A nanobody against a Paenibacillus HEPN domain-containing protein

A tyrosine at the end of a helix, flanked by aspartates, marked the site studied here on a HEPN domain-containing protein from Paenibacillus. The binder was a nanobody of 113 residues, numbered sequentially along its chain rather than by an antibody convention. All structures and changes in binding described here were computed by a predictive model, and none was measured.

Target sequence: MRYSEATKLLLKKSEGSFQSAKTDIENQIYDRAVSSLYYSAFQAVTAYMLHKEIRSKSHTQVRSFVNNELIRPGLISIELGKMYNKLMDMRSDADYSDTVTFTKDQVERLFEKVREFNLSIRNII

Starting binder: DVQLQASGGGSVQAGGSLRLSCVASQNIDDFMAMGWYRQVPGSQRERVALITDGKTKYAGSVEGRFTISRDNAKNSIYLQMNNLKPEDSAVYYCRASDRHYYWGQGTQVTVSS

A model of the two together, with the target as the first chain:
Amino acid sequence: MRYSEATKLLLKKSEGSFQSAKTDIENQIYDRAVSSLYYSAFQAVTAYMLHKEIRSKSHTQVRSFVNNELIRPGLISIELGKMYNKLMDMRSDADYSDTVTFTKDQVERLFEKVREFNLSIRNII
Amino acid sequence: DVQLQASGGGSVQAGGSLRLSCVASQNIDDFMAMGWYRQVPGSQRERVALITDGKTKYAGSVEGRFTISRDNAKNSIYLQMNNLKPEDSAVYYCRASDRHYYWGQGTQVTVSS
């Protein structure tokens, strides 16, 4: 399948963000890891949207796309959709509160779910 | 390489108003959030106001007096500061967040009694 250069760039950014999350977890910087994991998943969805000639506009609009165009039609599992929604909420909470922290167990589970999510996105491009 | 340029600071008497501006070097739709922070010498920066694409949040000390807004066409956010008090005197910084946090240069606000 031929991807546009912009789609390829976004998929590369998604993989880079995923690898950054791995490093953040190894360094026990769990708030950064959550941010990197969110952006990995967000960039993967944005790449899918771009490949389908759908312009993403905002983080909330991408979340709406995941729920309405990926989960509802069954292209991505409900479990992975719940993971995306939870991950976005966790990332947003860090902006609204100075005291929000995340545990190693939370972040390691999210790491594996984001891996699954990103593979599922690549399989439907 | 995100750049944020804050401006609009100055001196004003208590009860007065100022409007701060922050211009981003990229489309602000790309950020998860943007906001304003302030700092007096010797203290930590404190969050003043935060904005996303549908929500705002304010520090309790400024709620009802300050309004954050954004203009996506100009890649800008603003802080309208009304009924200013001497306690509002600080260097004000804008911040944007995505995977990382980006800070603008500060703009000084001085409120005299």

In the starting complex, that tyrosine, target Y96, lay against the binder's framework and CDR2. Its neighbour D95 faced CDR3, while CDR1 covered a patch around target Y38, H59 and M88. Each mutant was made from, and compared with, the best design up to that point, called the working design.

1. Against the target, the D29A form was predicted to perform on a par with the starting design. Binder D29, in CDR1, had only grazed target K57 and H59, and the alanine still brushed K57. Elsewhere, binder D53 stopped packing against target S58. The peripheral carboxylate apparently contributed little, and the mutation was not kept.

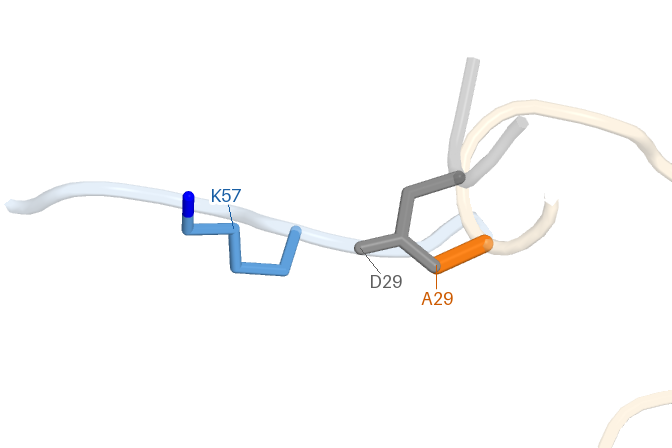
D29A beside target K57, with the old side chain in gray, the new one in orange and the target in blue. Dashes in these pictures mark polar contacts in a single prediction; some don't hold up in repeat predictions, and the text doesn't count them.

2. When T52G was introduced, the modelled complex was tighter. The CDR2 threonine had packed against target Y96, whereas the glycine hydrogen-bonded to it through the backbone. Binder K55 and R99 gained hydrogen bonds to target S92 and S20, respectively, although binder S97 lost its bond to target R91 and R99 its packing on target S17. Removing the side chain may have let the loop settle closer. T52G entered the working design.

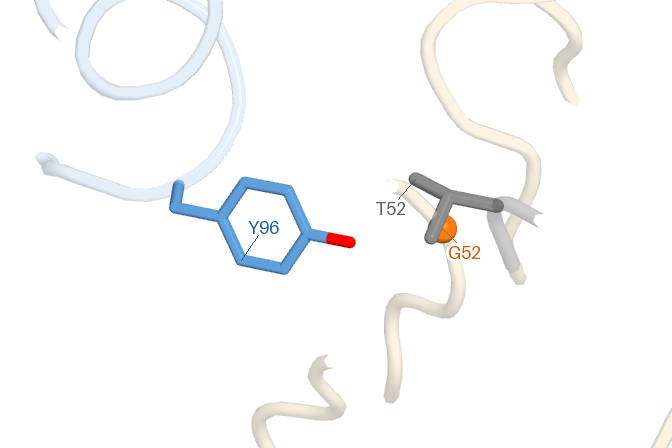
T52G beside target Y96.

3. With G52D, the binder was predicted to hold the target far less firmly. The glycine had bonded to target Y96 through its backbone, but the mutant could not be placed with confidence. Since glycine had also outperformed threonine, the position probably had little room for a side chain, especially a charged one. G52 stayed.

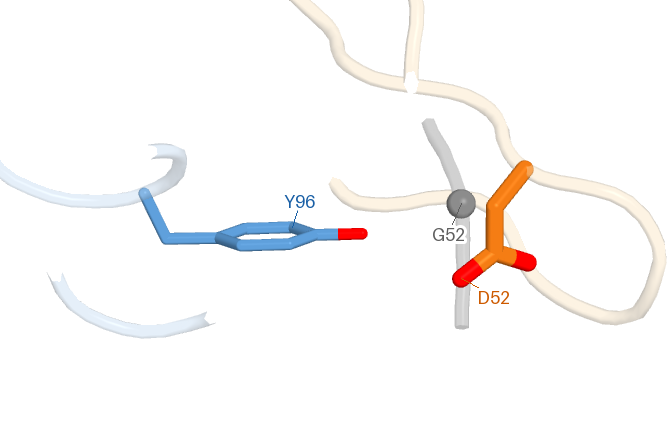
G52D beside target Y96.

4. According to the structural model, L50W increased binding to the target. The CDR2 leucine had packed against target D95 and Y96. Tryptophan kept Y96, reached S92 and hydrogen-bonded to D95, plausibly because indole combines a broad face with an NH donor. Binder D53 gained a salt bridge to target R63 and packing on M88, and binder K57 paired with target D93. These gains apparently outweighed the loss of binder A33's packing and the backbone bonds from binder D30 and G52. L50W was carried forward.

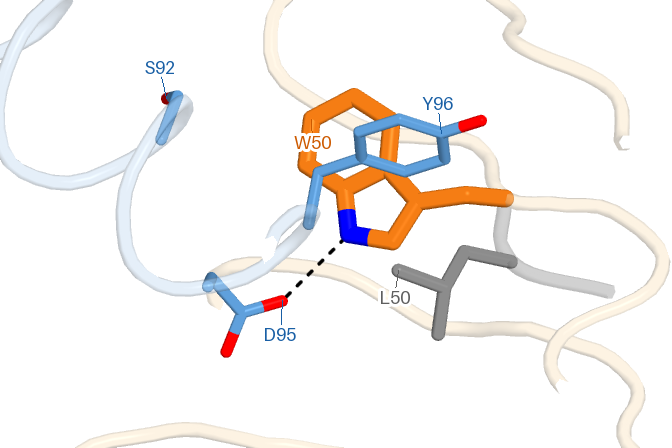
L50W with target S92, D95 and Y96.

5. In the Y58Q variant, predicted recognition of the target was about equal to that of the working design. Binder Y58, in CDR2, had hydrogen-bonded to target Y96 through its backbone, while the glutamine made only glancing contact. Neither that bond nor the aromatic ring seemed essential, but the exchange offered no advantage and Y58 remained.

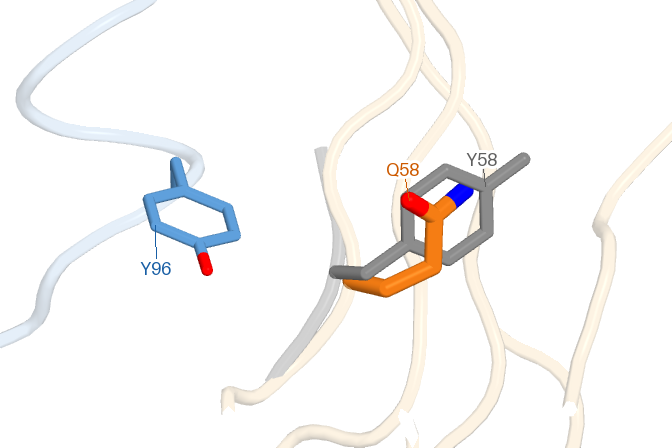
Y58Q beside target Y96.

6. The K57Y form performed far worse than the working design in the prediction. This CDR2 lysine had formed a salt bridge with target D93 while packing against Y96, a double role suited to a flexible hydrocarbon chain with a charged tip. Tyrosine could not supply the charge, and the model found no reliable arrangement of the complex. The lysine was retained.

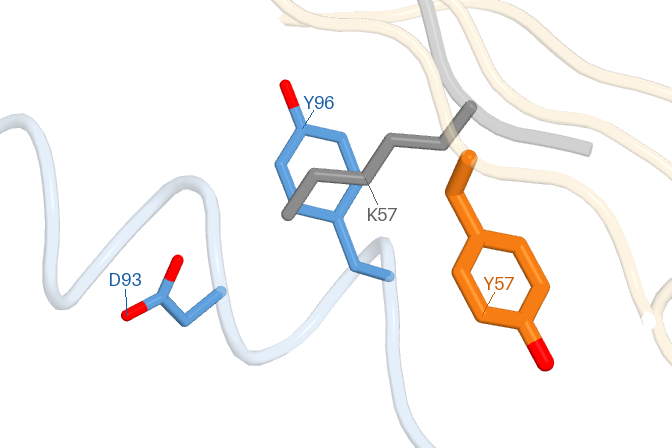
K57Y with target D93 and Y96.

7. When K55E was introduced, the computed complex was weaker. Binder K55, also in CDR2, had formed a salt bridge with target D89, whereas the glutamate found no lasting partner. A new hydrogen bond from binder R99 to target S20 did not make up the difference. The reversal probably turned attraction into repulsion along this acidic stretch of helix, and it was discarded.

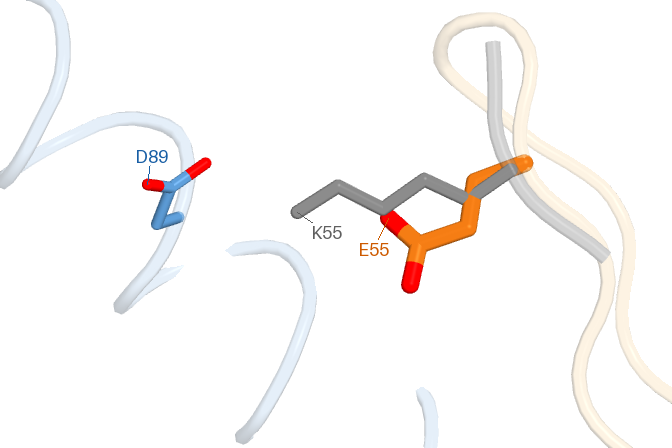
K55E beside target D89.

8. With R99D, the modelled binder held the target less firmly. The CDR3 arginine had packed against target Y39, bonded to it through the backbone and reached out to hydrogen-bond with target S17. Aspartate preserved the interactions with Y39 but lost S17. The arginine's length and hydrogen-bond donors therefore seemed useful, and it stayed.

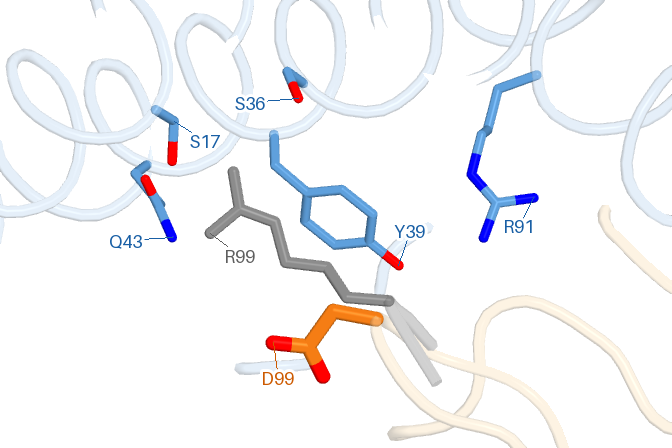
R99D with target S17, S36, Y39, Q43 and R91.

9. According to the structural model, S97G greatly decreased binding to the target. Binder S97, in CDR3, had hydrogen-bonded to target D95, and glycine made no stable contact. Binder W50 and R95 also lost their hydrogen bond and salt bridge to that aspartate. New contacts from binder D53 to target T60, and from binder D98 to target Y39 and H59, did not compensate. The small hydroxyl appeared to support a whole network around D95, though added loop flexibility may also have mattered. The serine was kept.

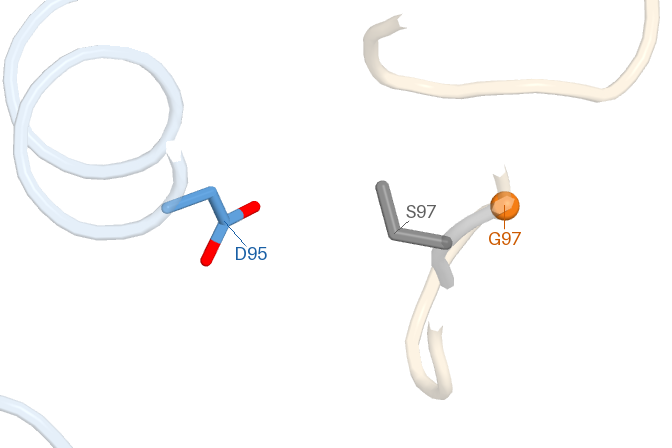
S97G beside target D95.

10. In the D98T variant, predicted recognition of the target was poorer than in the working design. Both aspartate and threonine at this CDR3 position hydrogen-bonded to target R91 through the backbone, and the mutant even gained a bond from binder Y101 to target D95. The contacts did not explain the decline. Binder D98 was left in place.

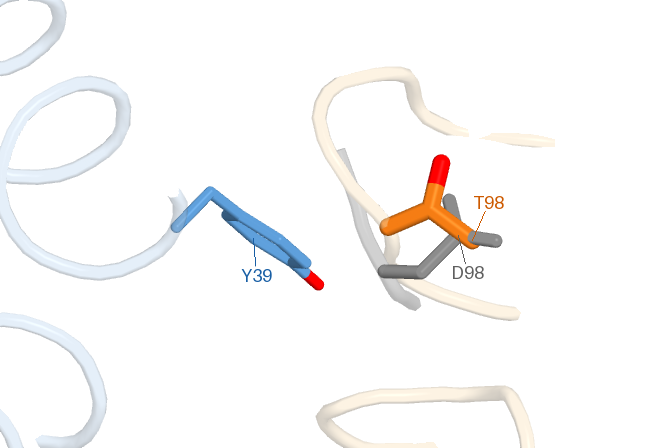
D98T beside target Y39.

11. Against the target, the K57W form was predicted to perform far worse than the working design. As with tyrosine, no trustworthy complex emerged to replace the one in which the lysine paired with target D93 and lay along Y96. The two mutants together suggested that a bulky, neutral ring could not stand in for a slender cation here. Binder K57 again remained.

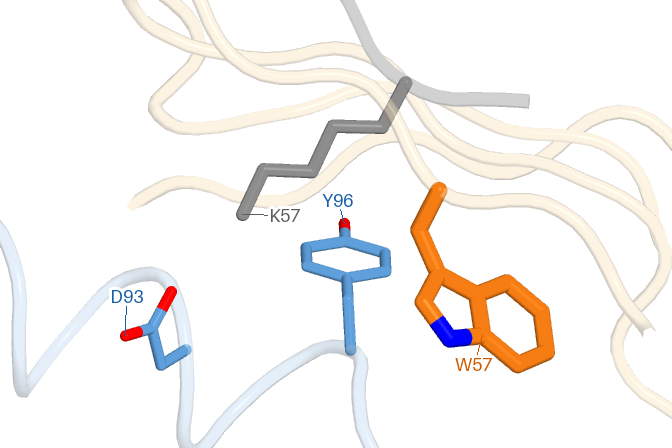
K57W with target D93 and Y96.

12. When R95N was introduced, the modelled complex was much weaker. Binder R95, at the base of CDR3, had held target D95 by both a salt bridge and a hydrogen bond to its backbone. Asparagine was shorter and uncharged, and presumably could not reproduce that grip, although the mutant's placement was too uncertain to show details. The arginine was retained.

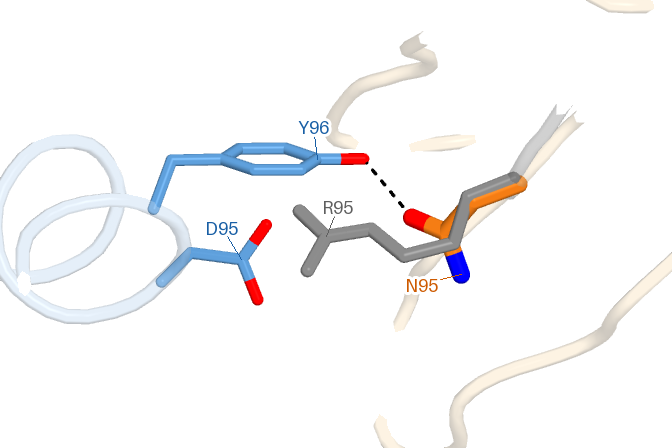
R95N with target D95 and Y96.

13. With M32F, the binder was predicted to hold the target more firmly. In the working design, this CDR1 methionine had packed against target Y38, H59, R91 and S92. Phenylalanine kept all of these and added M88 and D95. Binder D53 gained packing on target R63, while binder R99 lost its backbone bond to target Y39. The broad, rigid ring seemed to fill the space between the helices more completely, and M32F joined the working design.

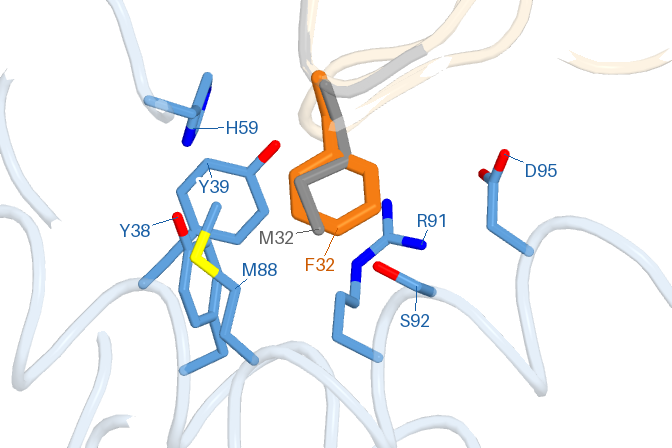
M32F among target Y38, Y39, H59, M88, R91, S92 and D95.

14. According to the structural model, D29V sharply decreased binding to the target. Binder D29 had only skimmed target K57, S58 and H59, yet the mutant had no dependable binding geometry. Such faint contacts did not account for the result. Alanine had been tolerated, albeit in the starting design, so the branched valine may have disturbed the shape of CDR1. The mutation was dropped.

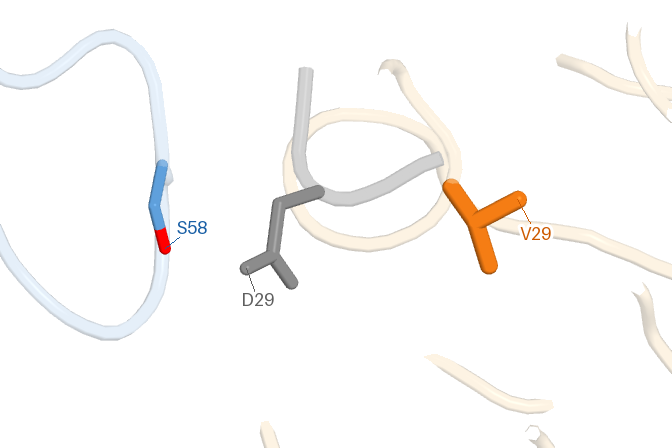
D29V near target S58, with the variant laid onto the earlier design's pose.

15. In the R95N variant, now made with F32 present, predicted recognition was far poorer than in the working design. The arginine's salt bridge and hydrogen bond to target D95 disappeared, and the asparagine made no persistent contact. Binder F32 also lost its packing on D95, and binder R47 its packing on target S97. Better filling by CDR1 evidently could not replace the charge pair, so R95 stayed.

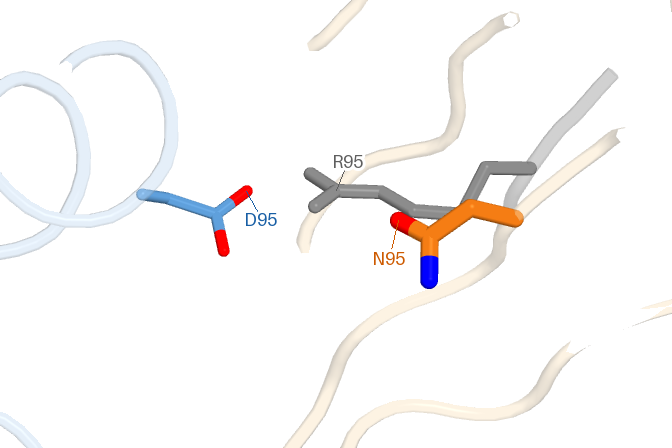
R95N beside target D95.

16. The Y101F form performed on a par with the working design in the prediction. This CDR3 tyrosine had hydrogen-bonded to target D95 in the starting complex, but by now it lay only lightly against R91 and D95. Phenylalanine still grazed D95. The hydroxyl seemed dispensable, but removing it brought no gain and Y101 was kept.

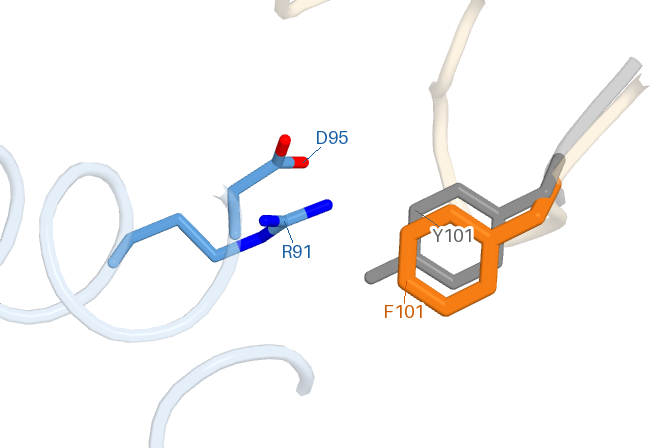
Y101F with target R91 and D95.

17. When F32T was introduced, the computed complex was much weaker. Threonine still packed against target H59 and R91 and added a hydrogen bond to R91, but it gave up the ring's contacts with Y38, M88, S92 and D95. Binder D30 lost its packing on target K57, and binder D98 its backbone bond to target R91. Taken with methionine, the result suggested that this position rewarded nonpolar bulk more than a polar bond. F32 remained.

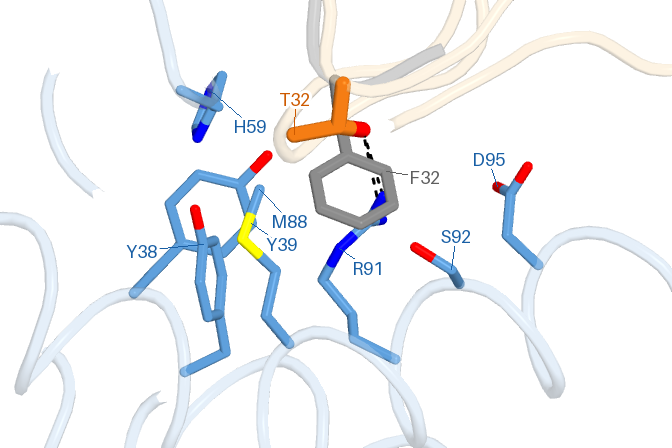
F32T among target Y38, Y39, H59, M88, R91, S92 and D95.

18. With Y101R, the modelled binder held the target about as firmly as before. The tyrosine's light touch on target R91 and D95 gave way to equally marginal contact with target A94, D95 and D98, and binder D30 no longer packed against target K57. Despite the nearby acids, arginine formed no salt bridge. Like phenylalanine, it pointed to a tolerant position at the rim, and it was not adopted.

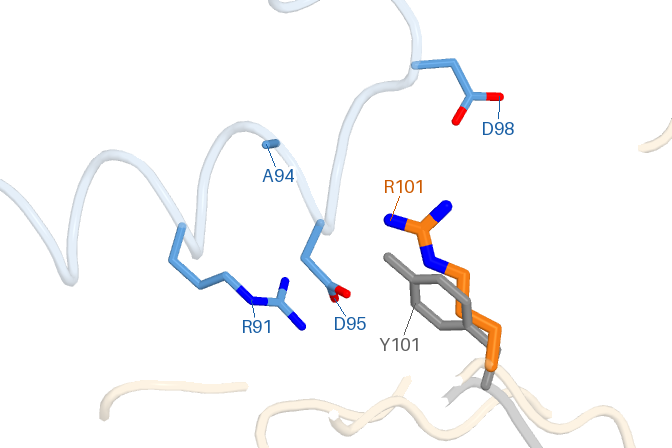
Y101R with target R91, A94, D95 and D98.

The best design overall carried M32F/L50W/T52G. It was predicted to bind far better than the starting nanobody, although confidence in its interface was only moderate.

Final binder: DVQLQASGGGSVQAGGSLRLSCVASQNIDDFFAMGWYRQVPGSQRERVAWIGDGKTKYAGSVEGRFTISRDNAKNSIYLQMNNLKPEDSAVYYCRASDRHYYWGQGTQVTVSS

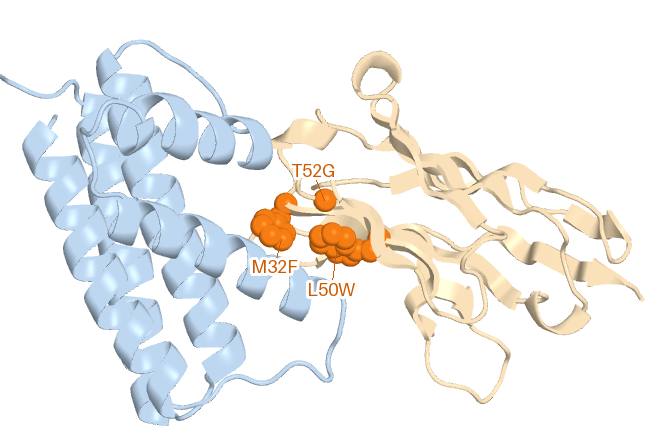
The whole final complex, with the target in pale blue, the binder in pale orange and the side chains that differ from the start as orange spheres.

The predictions favored a binder that surrounded target D95 with complementary partners: a long cation at binder position 95, a small hydroxyl at 97 and an indole at 50 that also packed against target Y96. They favored a large aromatic side chain at binder position 32, over target Y38, H59 and M88, and glycine at 52. Lysines at binder positions 55 and 57 matched target D89 and D93, while arginine at 99 reached target S17. Aspartate was preferred to threonine at binder position 98 for reasons that remained unclear.

Binder positions 58 and 101 tolerated the replacements tried, whereas 29 accepted alanine in one background but not valine in another. The changes to avoid, on these predictions, were weakening the network around target D95, shrinking binder residue 32, putting rings at 57, and placing acids at 52, 55 or 99.